The target is the ribonuclease VapC from an Actinomycetes bacterium.

Target sequence: MLVLDTSVLVYASGADHPLREPAVRLLHDVVAARISATTTPEVLQEYAHVRARRRDRAGAFAQAERFAELLGPLTIVNTRDVLEGLRIWSQTSSLGAFDSVVAAVAISHGWEAVSSDRGFGSVAGLKWIDLAGY

Starting nanobody, numbered sequentially along its chain: QVQLQESGGGLVQPGGSLTLSCAASGYISSKYTIGWFRQAPGKENEGVAAIRLKGGSTTYADSVKGRFTISRDNAKDTVYLRMNSLKPEDTAIYYCASGIFDLDYPSQYVYWGQGTQVTVSS

Computed backbone of the complex, before any changes:
């Protein structure tokens, strides 16, 4: 099972970028049932925020709703996940607090995190897939 | 492996109507979107209409809203594009494609049909 961070969603749905092709290929493999992937409601929230700044709020909602359909059922982030993520964050300088919670979710389920952020590679006990190598 | 086959193209007079069909064979996930795209001579490929296979939500390009209707026969793996009030500027090769997004970019669609010609001329 893969857990996707916001960067995957942003590159897959955005304009030309070298990371769009691997992001689109990954999501196609999910829809074709070659791989299993999910995300968190909070990733969709961050995605909608990023998309709305580049487009409009109605379009951002429509696209976030599409990702919820494609990646559902989403993984619920509970208090334990948040606190473990903040513990990771307190012990590393390479990830922000939000991404550290995504890492904690991946570790707690034995899943792999997919991201373009190399900071995921520094998290002990995390299986990280670099989006660029997908 | 999904295979898509268009049919129903042809020559029609301005103001006329035409219905295109897109038959899908092989496994197709209900999570796919089926879209119609068109390419006129010397122009970029552009999105026309799309329908999500789950829930049936539709999207249209502004240039065809009110004139074109995309629909799906749930009993058959077939998507239709009913084109009314056709204009010479609708002349193009029409492609159906399957992808994971609505009409944003053709590069985000993965499986493509071979195309069917629509010509609107007096």

Every structure and every gain or loss in binding described here is a computational prediction, unconfirmed by measurement.

## Round 1: Positions 32 and 33

Tyr32Trp/Thr33Pro, in the binder's CDR1, is predicted to bind far worse than the starting design. Originally, Tyr32 rests against target His28 and Val31, and Thr33 hydrogen-bonds to target Arg66. The variant cannot be placed reliably. Proline lacks threonine's hydroxyl and tryptophan may crowd the site, but their effects cannot be separated.

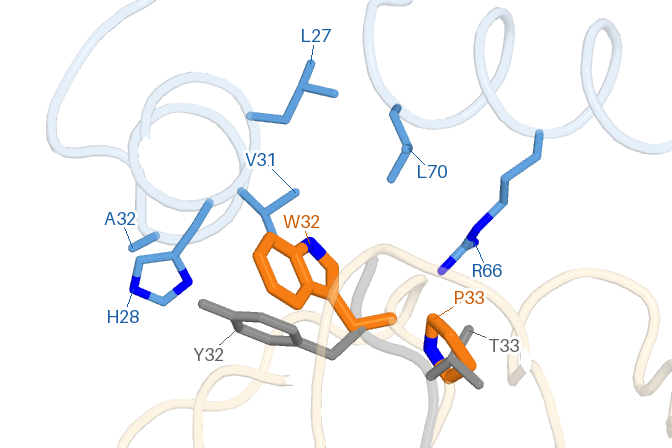
Tyr32Trp/Thr33Pro overlaid on the earlier pose near target His28, Val31 and Arg66, with old side chains gray, new ones orange and target residues blue. The close-ups each come from a single predicted structure, whose polar contacts are dashed; only those that persist from model to model count as bonds in the text.

## Round 2: Positions 99, 101 and 105

Gly99Ser/Phe101Leu/Tyr105Arg, in CDR3, is predicted to weaken binding greatly. In the starting design, Gly99 grazes target Arg66, Phe101 nestles among target Ala12, Ser13, Gln63 and Phe67, and Tyr105 hydrogen-bonds to target Arg55. No dependable pose emerges; leucine may underfill the ring's site, and the new arginine may repel target Arg55.

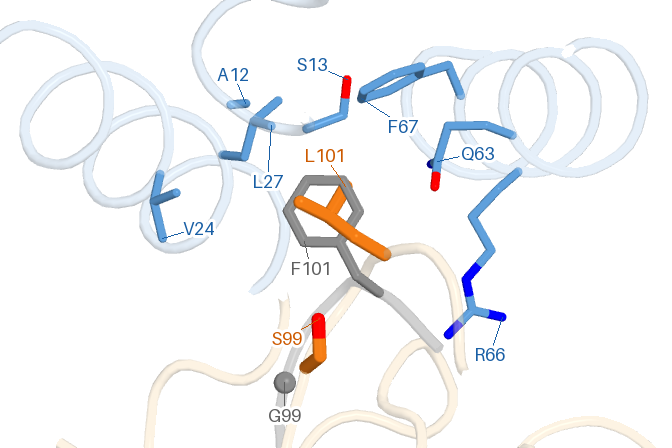
Phe101Leu and Gly99Ser with target Ala12, Gln63, Arg66 and Phe67.

## Round 3: Positions 107 and 108

Ser107Phe/Gln108Gly is expected to be a far stronger binder and becomes the running best. It gives up hydrogen bonds from Ser107 to target Arg20 and from Gln108 to the target Ala12 backbone. Instead, Phe107 lies against target Ser13, Arg20 and Val24, while Gly108 makes little contact. Burying the ring plausibly outweighs the lost bonds, perhaps with glycine making room. Elsewhere, binder Tyr27 reaches target Ala32, and target Arg51 trades a salt bridge with binder Asp104 for a hydrogen bond with binder Tyr105.

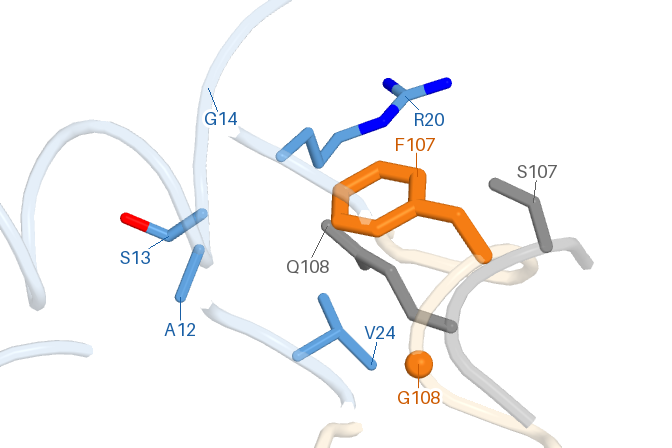
Ser107Phe/Gln108Gly with target Ala12, Ser13, Arg20 and Val24.

## Round 4: Positions 101 and 107

Phe101Leu/Phe107Asp is far inferior to the running best by the score. It removes both the ring beside target Phe67 and the ring beside target Arg20 and Val24, leaving the pose uncertain. Aspartate could in principle pair with that arginine, but this apparently cannot replace the lost packing.

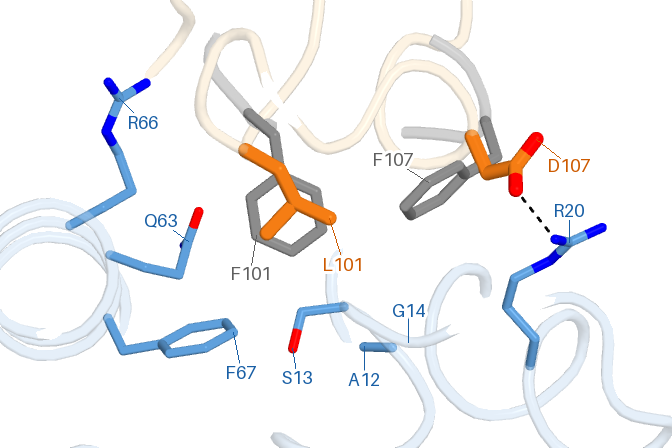
Phe101Leu/Phe107Asp with target Arg20, Gln63 and Phe67.

## Round 5: Positions 52 and 101

Arg52Asp/Phe101Glu is predicted to bind much worse. In the running best, Arg52 of CDR2 forms a salt bridge with target Glu69, despite lying near target Arg66. The variant has no reliable placement. Aspartate may repel target Glu69, and burying glutamate in the site of binder Phe101 is probably costly.

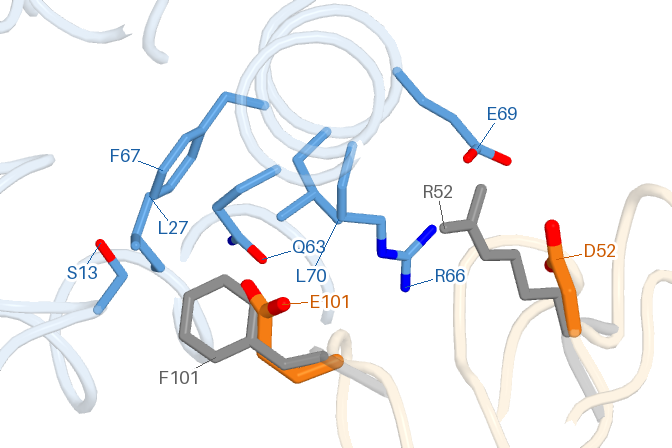
Arg52Asp/Phe101Glu overlaid on the earlier pose near target Arg66, Phe67 and Glu69.

## Round 6: Positions 31 and 107

Lys31Ala/Phe107Ser is expected to be a much weaker binder. Lys31 contacts target Val31 and Leu70 and hydrogen-bonds to the latter's backbone, whereas alanine only brushes that leucine. Ser107 regains its hydrogen bond to target Arg20 but lacks the ring's contacts with target Ser13 and Val24. Lost packing at either position could explain the decline.

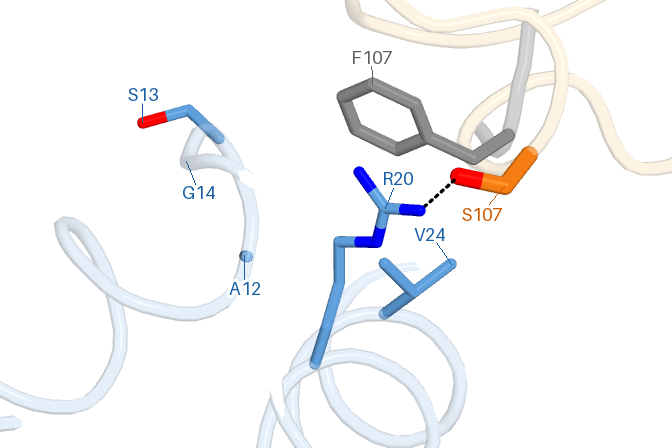
Phe107Ser with target Ser13, Arg20 and Val24.

## Round 7: Positions 27, 33 and 52

Tyr27Arg/Thr33Val/Arg52Ala is predicted to weaken binding sharply. Arg27 loses tyrosine's contact with target Ala32, Val33 exchanges a hydrogen bond to target Arg66 for packing, and Ala52 gives up the salt bridge to target Glu69. Binder Lys54 takes over that bridge, seemingly without offsetting the combined losses.

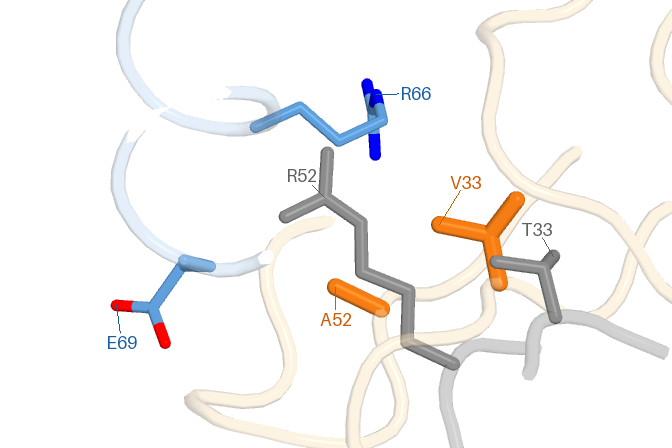
Arg52Ala and Thr33Val with target Arg66 and Glu69.

## Round 8: Positions 31, 107 and 108

With Lys31Ala/Phe107Ser/Gly108His, the design is predicted to bind far worse. Ala31 still touches target Val31 but loses target Leu70. Ser107 and His108 hydrogen-bond to target Arg20 and the target Ala12 backbone, respectively, recalling the starting arrangement. These polar contacts appear a poor exchange for the lysine and the ring.

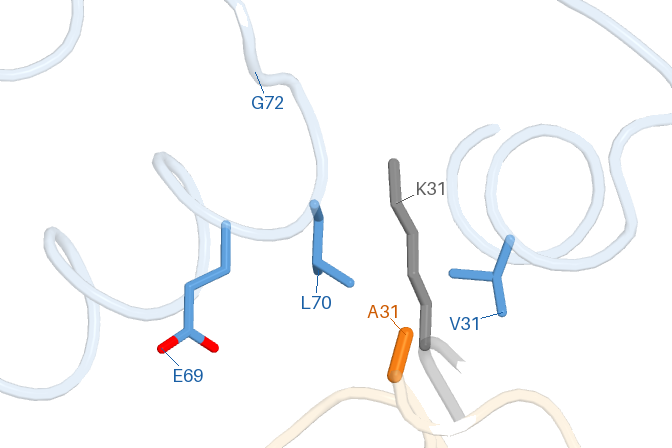
Lys31Ala with target Val31, Glu69 and Leu70.

## Round 9: Positions 100 and 108

Ile100Leu/Gly108Pro is far inferior by the score. Leu100 keeps isoleucine's contacts with target Leu27, His28 and Val31 and adds target Leu70, while Pro108 meets target Arg20. These local gains do not explain the result. Binder Tyr27 and Ser29 lose contacts, however, so altered branching or a stiffer loop may disturb the wider fit.

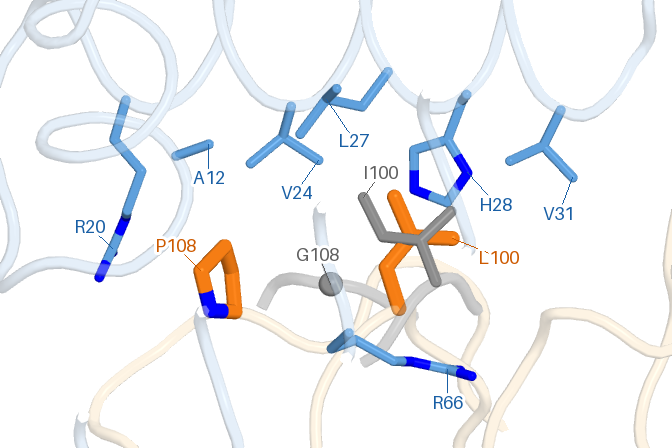
Ile100Leu/Gly108Pro with target Arg20, Leu27, His28 and Val31.

## Round 10: Positions 99 and 110

Gly99Leu/Val110Ala is expected to be a far weaker binder. Position 99 still only skims target Arg66 and position 110 still meets target His28, although binder Tyr27 loses target Ala32. The contacts explain little; the loop may need glycine's flexibility, or alanine may bury too little surface.

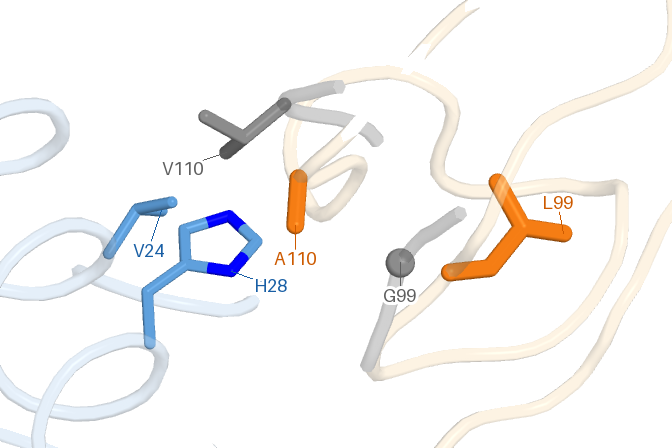
Gly99Leu/Val110Ala with target Val24 and His28.

## Round 11: Positions 32 and 100

Tyr32Ile/Ile100Val is predicted to bind much worse. Both positions keep their partners: Ile32 touches target Val31, and Val100 touches target Leu27, His28 and Val31. Farther away, binder Tyr105 loses target Gln63 and binder Phe107 loses target Ser13, suggesting an indirect effect that cannot be assigned to either change.

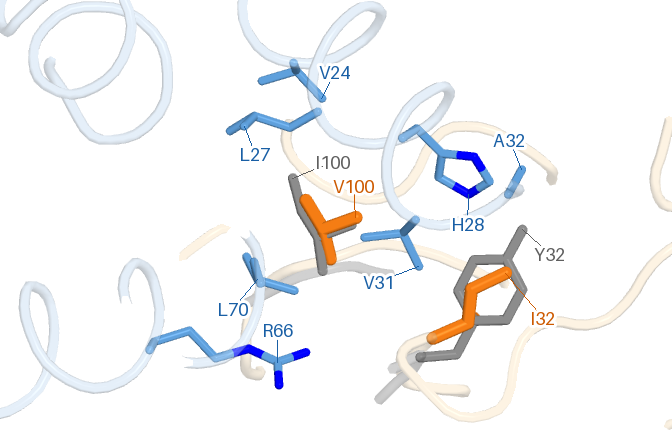
Tyr32Ile/Ile100Val with target Leu27, His28 and Val31.

## Round 12: Positions 100, 101 and 105

Ile100Ala/Phe101Asn/Tyr105Glu is predicted to weaken binding severely. Three large side chains, which together cover target residues including Leu27, Arg51, Gln63 and Phe67, become small, polar or charged. No trustworthy pose results, plausibly because CDR3 loses much of its nonpolar surface.

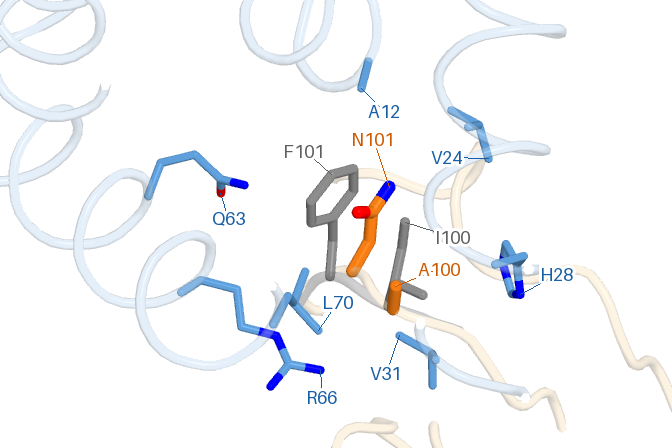
Ile100Ala and Phe101Asn overlaid on the earlier pose near target Ala12, His28, Val31 and Gln63.

## Round 13: Positions 101 and 108

Phe101Leu/Gly108Pro is far inferior by the score. The ring against target Ala12, Gln63 and Phe67 is gone, and the binder's placement is uncertain. Because Pro108 permits a defined pose in round 9, suspicion falls on Leu101, although it is not tested alone.

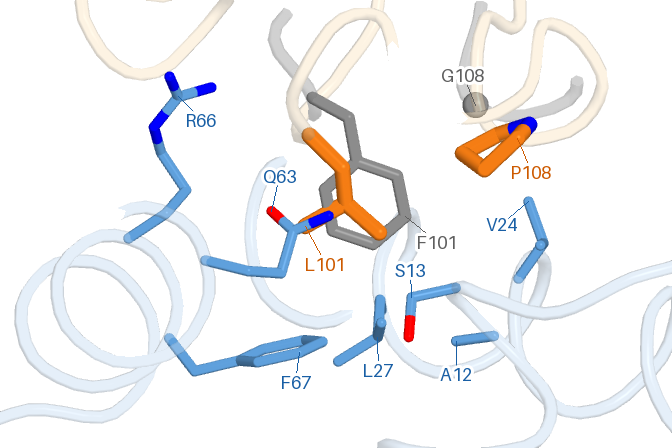
Phe101Leu/Gly108Pro with target Ala12, Val24, Gln63 and Phe67.

## Round 14: Positions 33, 100 and 110

Thr33Ile/Ile100Val/Val110Leu is predicted to strengthen binding and becomes the running best. Ile33 leans on target Arg66 in place of threonine's hydrogen bond. Val100 trades target Val31 for Leu70 and keeps its backbone bond to target Arg66, while Leu110 reaches target Val24 as well as His28. Binder Phe101 also gains target Leu27. Together, the changes may improve the nonpolar fit against the target's helices.

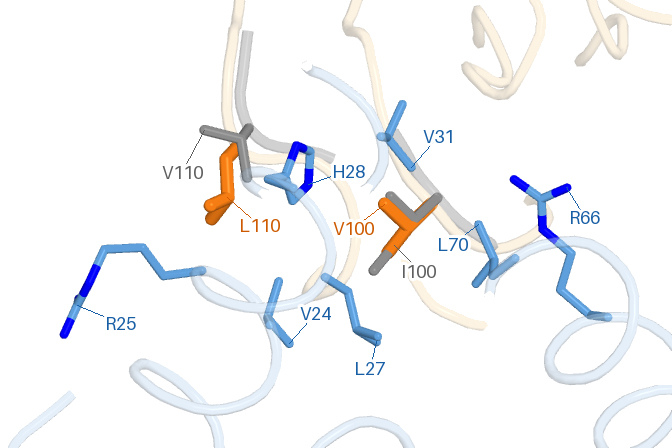
Ile100Val and Val110Leu with target Val24, Leu27, His28 and Leu70.

## Round 15: Positions 52 and 104

Arg52Asn/Asp104Glu is expected to be a stronger binder, and both changes are carried forward. Asn52 replaces the salt bridge to target Glu69 with a hydrogen bond and removes a positive charge near target Arg66. Binder Lys54 also settles against that glutamate. Neither residue at position 104 makes lasting contact, so relief of repulsion is the likelier explanation, though unproven.

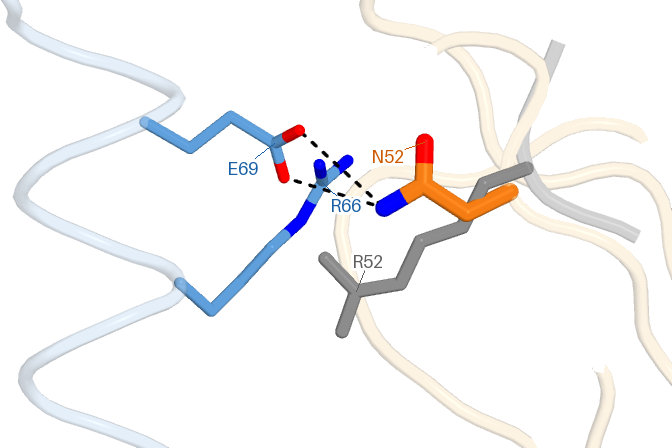
Arg52Asn with target Arg66 and Glu69.

## Round 16: Positions 32, 52 and 110

Tyr32Met/Asn52Arg/Leu110Phe is predicted to bind far worse than the new running best. Met32 keeps target Val31, and Arg52 restores both the salt bridge and the like charge beside target Arg66. Phe110 extends to target Val31, which loses contacts with binder Ser29 and Lys31. Renewed repulsion and crowding may both contribute.

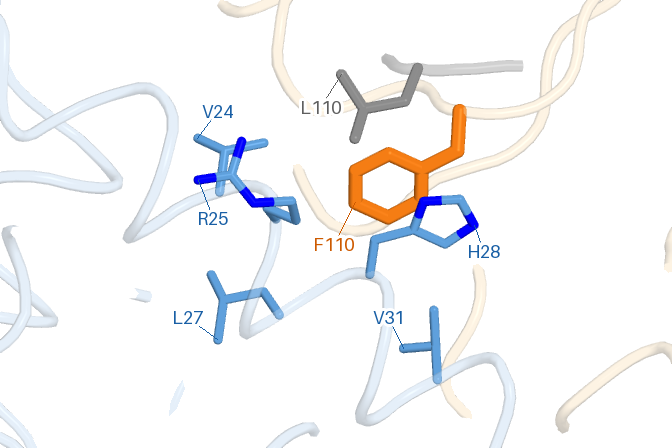
Leu110Phe with target Val24, His28 and Val31.

## Round 17: Positions 100, 107 and 111

Val100Ala/Phe107Met/Tyr111Phe is predicted to weaken binding greatly. Ala100 loses valine's packing against target Leu27, His28 and Leu70, and Met107 keeps target Arg20 but not Ser13. Phe111 loses tyrosine's hydrogen bond to target Arg34 and its contact with target His28. The pose shifts, perhaps because several supports weaken together.

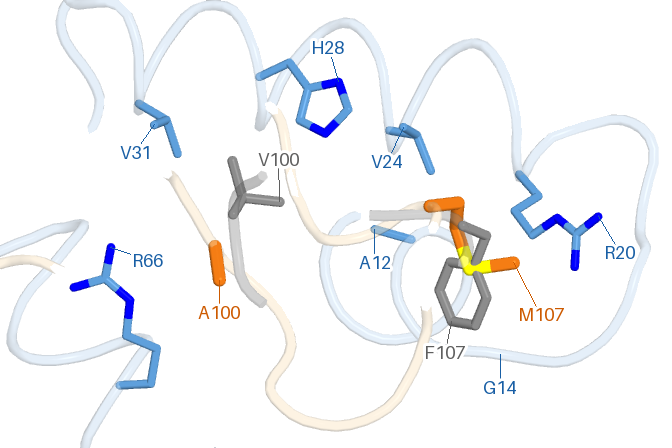
Phe107Met and Val100Ala with target Arg20, His28 and Arg66.

## Round 18: Positions 98 and 100

Ser98Ala/Val100Ala is expected to be a much weaker binder. Position 98 loses only a marginal contact with target His28. Ala100 retains the backbone bond to target Arg66 but again sheds its packing, the more evident cost, although Ser98 may also help shape the loop.

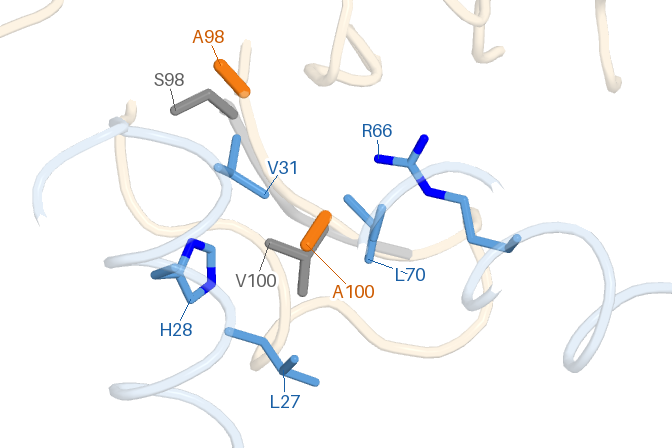
Ser98Ala/Val100Ala with target Leu27, His28, Arg66 and Leu70.

## What the target favors

The overall best is the round 15 design, which carries Thr33Ile/Arg52Asn/Ile100Val/Asp104Glu/Ser107Phe/Gln108Gly/Val110Leu and is predicted to bind far better than the start.

Its sequence is: QVQLQESGGGLVQPGGSLTLSCAASGYISSKYIIGWFRQAPGKENEGVAAINLKGGSTTYADSVKGRFTISRDNAKDTVYLRMNSLKPEDTAIYYCASGVFDLEYPFGYLYWGQGTQVTVSS

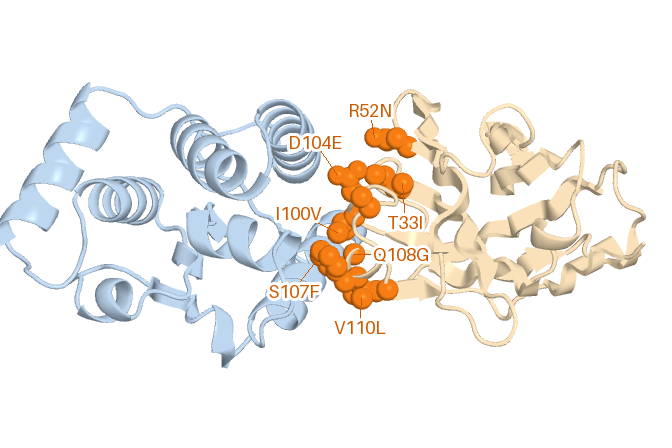
The final complex, with the target pale blue, the binder pale orange and side chains that differ from the start as orange spheres.

The predictions favor a largely nonpolar CDR3 against the target's helices: aromatic rings at binder positions 101 and 107, valine or isoleucine at 100, leucine at 110, and glycine at 99 and 108. Around this core, binder Tyr105 and Tyr111 hydrogen-bond to target Arg51 and Arg34, respectively. In CDR1, Tyr27, Ser29, Lys31 and Tyr32 engage target Val31, Ala32 and Leu70, while Ile33 rests on target Arg66. Beside that arginine, a neutral hydrogen-bonding residue appears to suit binder position 52.

The predictions disfavor replacing Phe101, which always coincides with an uncertain pose, as well as alanine at binder positions 31 or 100 and small polar residues at 107. Since every round combines changes, these preferences are inferences, but together they favor well-fitted packing over added polar contacts or bulk alone.